Sequence changes in a nanobody designed against LsrG

The target is the autoinducer 2-degrading protein LsrG from Alphaproteobacteria.

Target sequence: MFVVTVEVVLKEDVIEELRSAFLAMDKASAEEAGCIKYVSSADVHDPRIIRIYEEWESMDALTLHFKTPHMTEFQKVFASVEASSMQAKVYEISRELPFPN

Starting nanobody, numbered sequentially along the chain: QVQLVESGGGLVQAGGSLTLSCVASGRTISFFTMGWFRQAPGKEREFVAAINGNDGSTNYADSVKGRFTISRDDAKNTVYLQMNSLKPEETAVYYCAALLFYYLGTDEDDYLYWGQGTQVTVSS

Computed backbone of the complex, before any changes:
Amino acid sequence: MFVVTVEVVLKEDVIEELRSAFLAMDKASAEEAGCIKYVSSADVHDPRIIRIYEEWESMDALTLHFKTPHMTEFQKVFASVEASSMQAKVYEISRELPFPN
Amino acid sequence: QVQLVESGGGLVQAGGSLTLSCVASGRTISFFTMGWFRQAPGKEREFVAAINGNDGSTNYADSVKGRFTISRDDAKNTVYLQMNSLKPEETAVYYCAALLFYYLGTDEDDYLYWGQGTQVTVSS
Repeated sequence: MFVVTVEVVLKEDVIEELRSAFLAMDKASAEEAGCIKYVSSADVHDPRIIRIYEEWESMDALTLHFKTPHMTEFQKVFASVEASSMQAKVYEISRELPFPN
Repeated sequence: QVQLVESGGGLVQAGGSLTLSCVASGRTISFFTMGWFRQAPGKEREFVAAINGNDGSTNYADSVKGRFTISRDDAKNTVYLQMNSLKPEETAVYYCAALLFYYLGTDEDDYLYWGQGTQVTVSS
């Protein structure tokens, strides 16, 4: 299992203009084969900060994600906005541990 | 609305060196993955090199590893391909391409924006 974390800091607070694009992307991505979870969230303290949390069964599934029509459409939307930073990381999960008591 | 313009192509002797440039306009390339592809006469367009906008990591086709270097200068909104020890079979039109986000794509279908290409001719 693989976890992907994405953080985007927008130059301006335009989340309302992007909301429908994020919702469409999240829904379509969650329906992909090998996608366990795909969720976009706005930071509660700074509406310019958007975080995407993803879980994937395999790197092959994640690779196919970048070739989907909804990824192409999302790229076009993001081409129209400016970000001050964007960071993404992929983690391979060795095991899930129980919550501590 | 990213526009890509390649330059630096030309005629070079085998074993020689050449530097290609790709200038982007309309938007900064800071968060794009930038790639170079090439198409020899009568062949499919093939991946050459890519550089990640997220962490600056690079990927090279096996045929060019150790001889070609991709780099970027975000202040000039430009990506470069340094080509050393050129071979006649590397005669091709070289294309600059851009893909938004952190993915280091090697398939031409992954890339959203393309330049018009620059001709490189390597004579024996």

All structures and binding outcomes here are computed predictions, not measurements.

1. The first mutant changes L to N at position 99 and Y to T at position 103, both in CDR3. Its predicted engagement with the target fades relative to the start. Binder L99 only grazes target Q75, whereas Y103 rests against the target's helical T63 and F66. Threonine probably cannot cover that surface, but the mutant has no reliable pose to check. The start remains the running best.

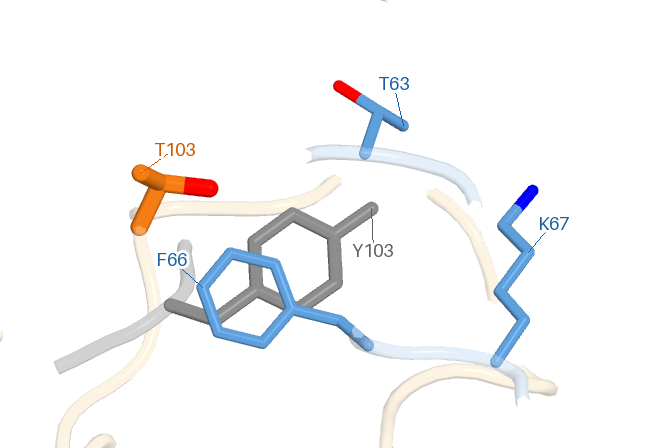
Y to T at position 103, with the old side chain gray, the new one orange and target T63, F66 and K67 blue. The close-ups each come from a single predicted structure, whose polar contacts are dashed; the text follows the consensus of the predictions, so the two can differ.

2. For G to I at position 26 in CDR1 with L to A at position 100 in CDR3, predicted binding is higher. I26 brushes target A79, where glycine had no lasting contact. A100 gives up target F78 but keeps its packing and backbone hydrogen bond with Q75. Binder R27 trades its hydrogen bonds to the target backbone for packing on S80 and E82, while binder T28 gains a bond to the backbone of target V81. CDR1 may be settling into a better fit. Both changes carry forward.

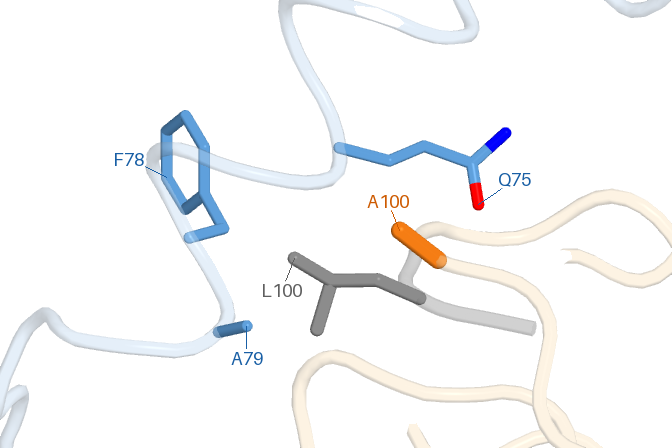
L to A at position 100, beside target Q75, F78 and A79.

3. The mutant with F to S at position 32 and Y to S at position 113 is predicted to be strongly affinity-lowering. In the running best, F32 in CDR1 covers target F78 and A79, and Y113 in CDR3 also leans on A79. No dependable pose emerges with the serines, which are presumably too small and polar for this hydrophobic stretch of helix.

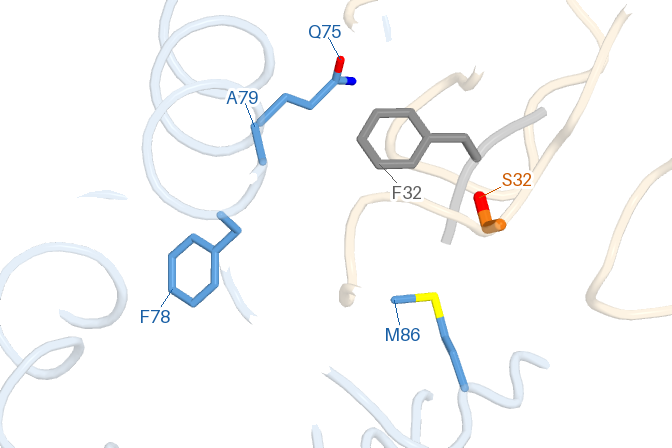
F to S at position 32, with target Q75, F78, A79 and M86.

4. Applied to the running best, D to Q at position 107 with L to V at position 112 is expected to disfavor binding. Either residue at 107 only skims target K67 in these models. At 112, also in CDR3, packing shifts from target K76 to Q75. The shorter valine may fit less well, or removing the negative charge near K67 may cost some attraction.

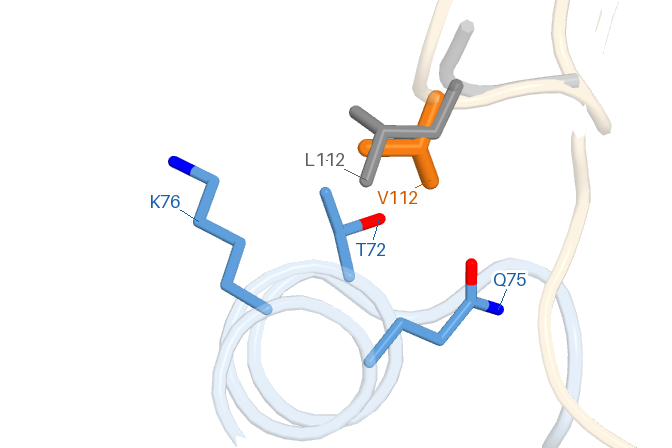
L to V at position 112, near target T72, Q75 and K76.

5. With A to P at position 100 and F to W at position 101, modelled recognition of the target is poorer. Proline still touches target Q75 but loses the backbone hydrogen bond, consistent with its lack of an amide hydrogen. Tryptophan reaches target V6 and F66 while letting go of M71 and F78. Either the missing bond or the reseated ring could be responsible.

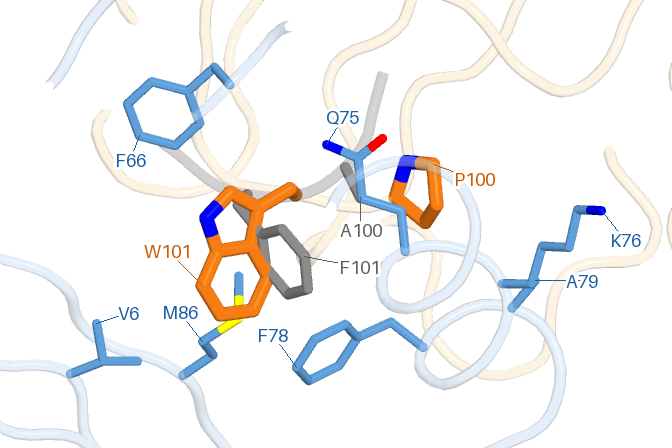
A to P at position 100 and F to W at position 101, with target V6, F66, Q75, F78 and M86.

6. In the computed complex, the mutant with T to V at position 28 and N to I at position 54 binds far less favorably than the running best. T28 in CDR1 hydrogen bonds to the target backbone at V81 and A83, and N54 in CDR2 does so at A88. Neither new side chain can form such bonds, a plausible cause, though the mutant cannot be placed with confidence.

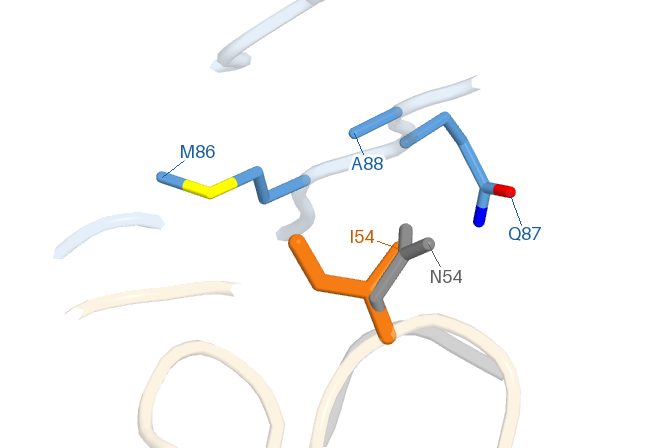
N to I at position 54, alongside target M86, Q87 and A88.

7. With S to I at position 30, predicted engagement with the target intensifies. Serine makes no consistent contact from this CDR1 position, while isoleucine lies against S85 on the target's strand. As the only change, it earns the credit, probably by covering surface that serine leaves open. This mutant becomes the running best.

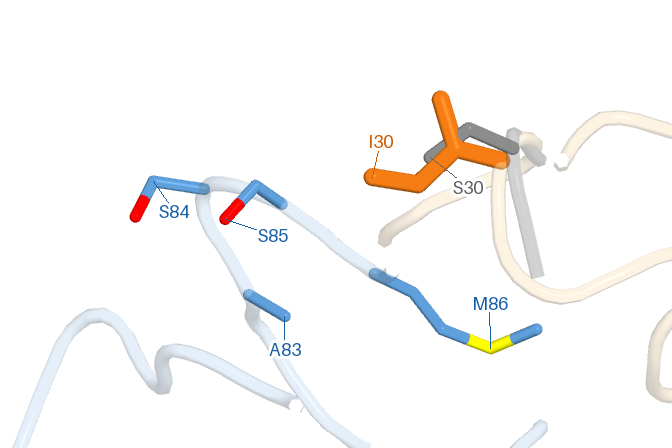
S to I at position 30, next to target A83, S84, S85 and M86.

8. For N to Y at position 54 with F to N at position 101, computed binding is lower. Y54 keeps the bond to the backbone of target A88 and adds packing on M86 and Q87. N101, however, touches only target F66, where phenylalanine sat among M71, F74, Q75, F78 and M86. Binder F32 also loses target F78. A small polar group in that greasy pocket seems the likelier culprit.

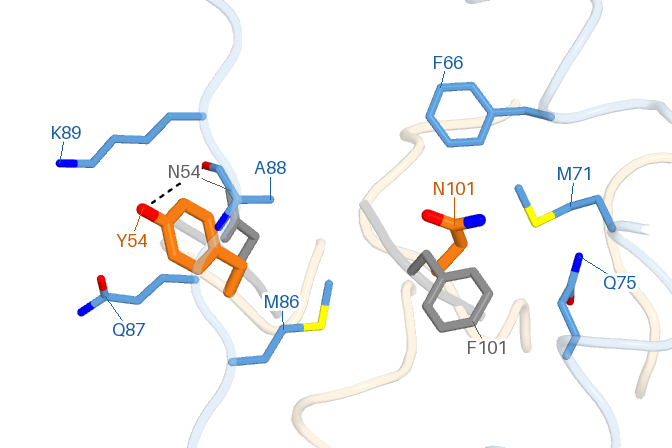
N to Y at position 54 and F to N at position 101, with target F66, M71, M86, Q87 and A88.

9. The mutant with F to H at position 32 and Y to K at position 113 is modelled as sharply affinity-lowering. The original rings lie on target F78 and A79, and without them there is no trustworthy pose. These replacements are much larger than the earlier serines and also fare badly, suggesting that the patch needs hydrophobic character from at least one of these positions.

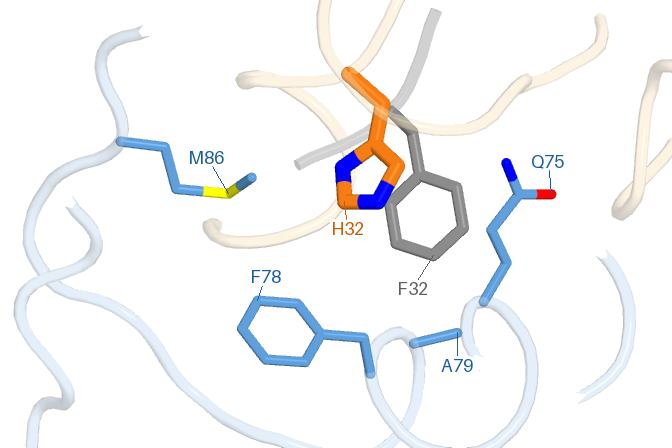
F to H at position 32, with target Q75, F78, A79 and M86.

10. Applied to the running best, T to S at position 28 with F to L at position 31 is predicted to favor binding. S28 keeps the hydrogen bond to the backbone of target A83, drops the one to V81 and touches E82. L31 retains target V8, F78, V81 and A83 but releases M86. Binder R27 gains a backbone-to-backbone bond with target A79, and binder I30 reaches A83. The smaller side chains may let CDR1 sit closer. Both changes carry forward.

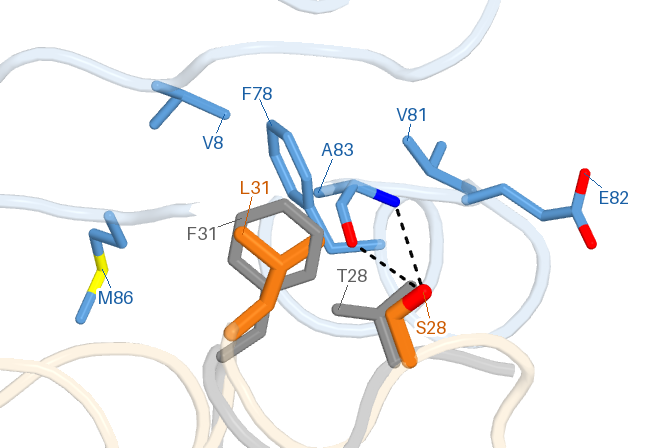
T to S at position 28 and F to L at position 31, among target V8, F78, V81, E82 and A83.

11. With L to V at position 31 and L to N at position 112, predicted recognition is much poorer. V31 touches target F78 and M86 but no longer V8, V81 or A83, and its CDR1 neighbors lose contacts with target A79 and A83. N112 swaps packing on target Q75 and K76 for a hydrogen bond to Q75. That bond apparently cannot make up for the reach and nonpolar surface of the leucines.

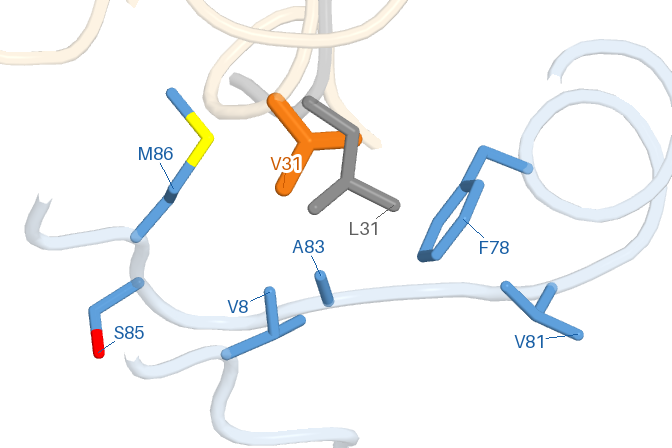
L to V at position 31, with target V8, F78, V81, A83 and M86.

12. In the modelled complex, the mutant with I to L at position 30 and L to D at position 112 binds far less favorably than the running best. L30 keeps target S84 and S85 but loses A83, and binder S28 comes away from target E82 and A83. D112 merely grazes target T72 and Q75, forming no salt bridge with K76. Looser packing at both loops may explain the drop.

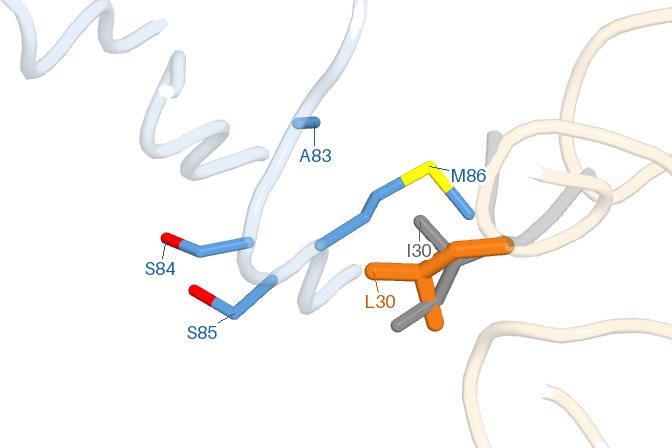
I to L at position 30, beside target A83, S84, S85 and M86.

13. With Y to P at position 102 in CDR3, engagement with the target is expected to fade. Tyrosine spans F66 on the target's helix and A88 on its strand, while proline touches only M86. Binder R27, L31 and L112 each lose some contact too, so removing the ring or constraining the loop may shift the whole nanobody.

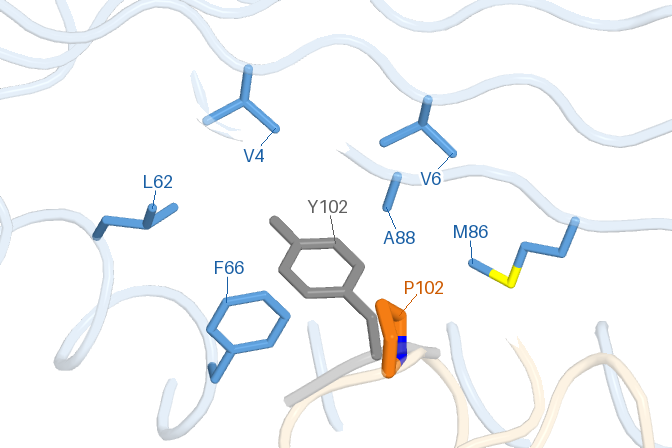
Y to P at position 102, near target F66, M86 and A88.

14. For A to M at position 100 with F to W at position 101, predicted binding is about steady. M100 keeps the backbone bond to target Q75 and adds packing on F74 and F78. W101 gains target V8 and loses F78. Tryptophan can therefore be accommodated, perhaps because methionine covers F78 and preserves the bond that proline lost. The extra packing brings no clear gain, and the running best stays.

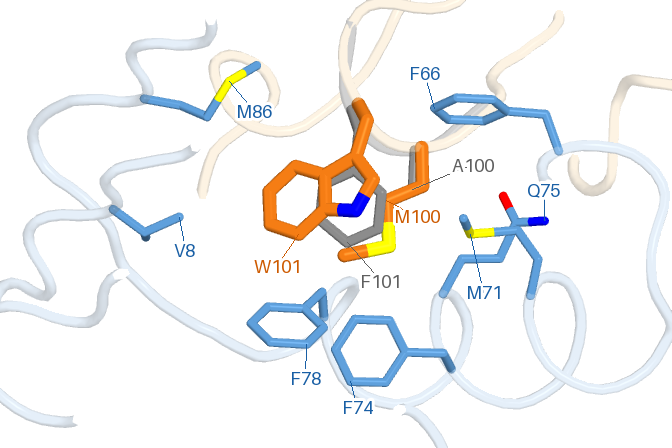
A to M at position 100 and F to W at position 101, with target V8, F74, Q75 and F78.

15. The mutant with Y to L at position 103 is computed to be affinity-lowering. Leucine holds on to target F66 but misses T63, and binder L31 loses target V8. Hydrophobicity alone seems insufficient here. The long, flat tyrosine probably bridges the helix better, which also fits the earlier threonine mutant.

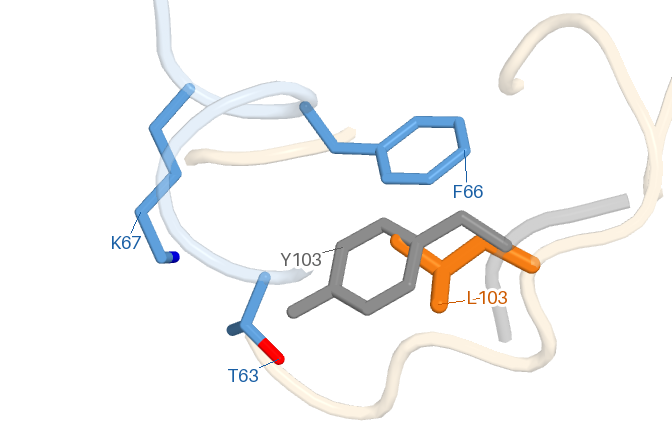
Y to L at position 103, beside target T63, F66 and K67.

16. Applied to the running best, Y to M at position 102 is predicted to disfavor binding strongly. Methionine meets target F66 and A88 just as tyrosine does, so its own contacts do not explain the result. Elsewhere, binder L31 loses target V8 and V81, and binder Y103 loses T63. The rigid ring may help position the rest of the interface.

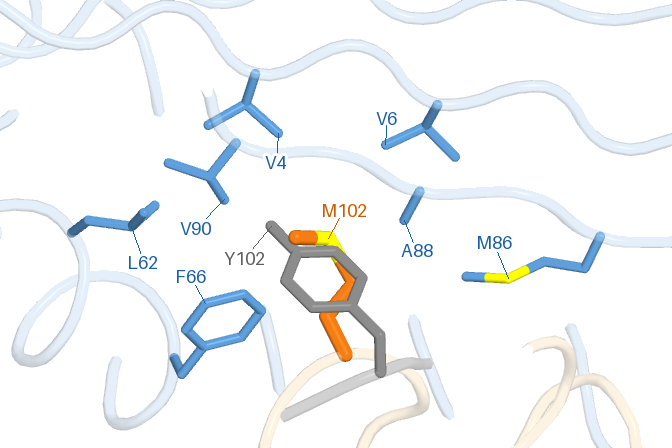
Y to M at position 102, among target V4, V6, L62, F66 and A88.

The best design overall is mutant 10, predicted to bind far better than the start. It carries G to I at position 26, T to S at position 28, S to I at position 30, F to L at position 31 and L to A at position 100.

Final sequence: QVQLVESGGGLVQAGGSLTLSCVASIRSIILFTMGWFRQAPGKEREFVAAINGNDGSTNYADSVKGRFTISRDDAKNTVYLQMNSLKPEETAVYYCAALAFYYLGTDEDDYLYWGQGTQVTVSS

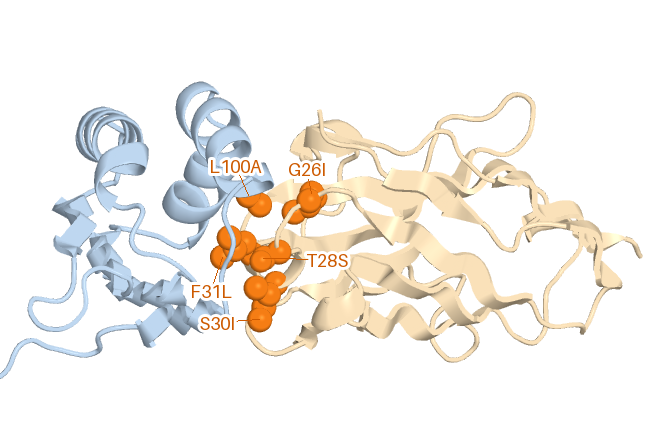
The final complex, with the target pale blue, the binder pale orange and side chains that differ from the start as orange spheres.

Against LsrG, the predictions favor an aromatic run in CDR3: F101 in the pocket lined by target F66, M71, F74, F78 and M86, Y102 across F66 and A88, and Y103 over T63 and F66. Single changes support both tyrosines. Position 100 can be small and still keep its backbone bond to target Q75. Binder L112 covers target Q75 and K76, while D107 and D110 form salt bridges with target K67 in the final model.

In CDR1, they favor isoleucine at 30 along the target's strand and leucine at 31 reaching target V8 and V81. F32, joined by Y113 from CDR3, covers the patch around target A79. Binder S28 and N54 supply polar groups for the target backbone at A83 and A88.

The predictions argue against replacing the rings at 102 and 103. With less certainty, because these changes come in pairs, they also argue against polar replacements at 32, 101, 112 and 113, valine at 31 or 112, proline at 100, and purely aliphatic side chains at 28 and 54.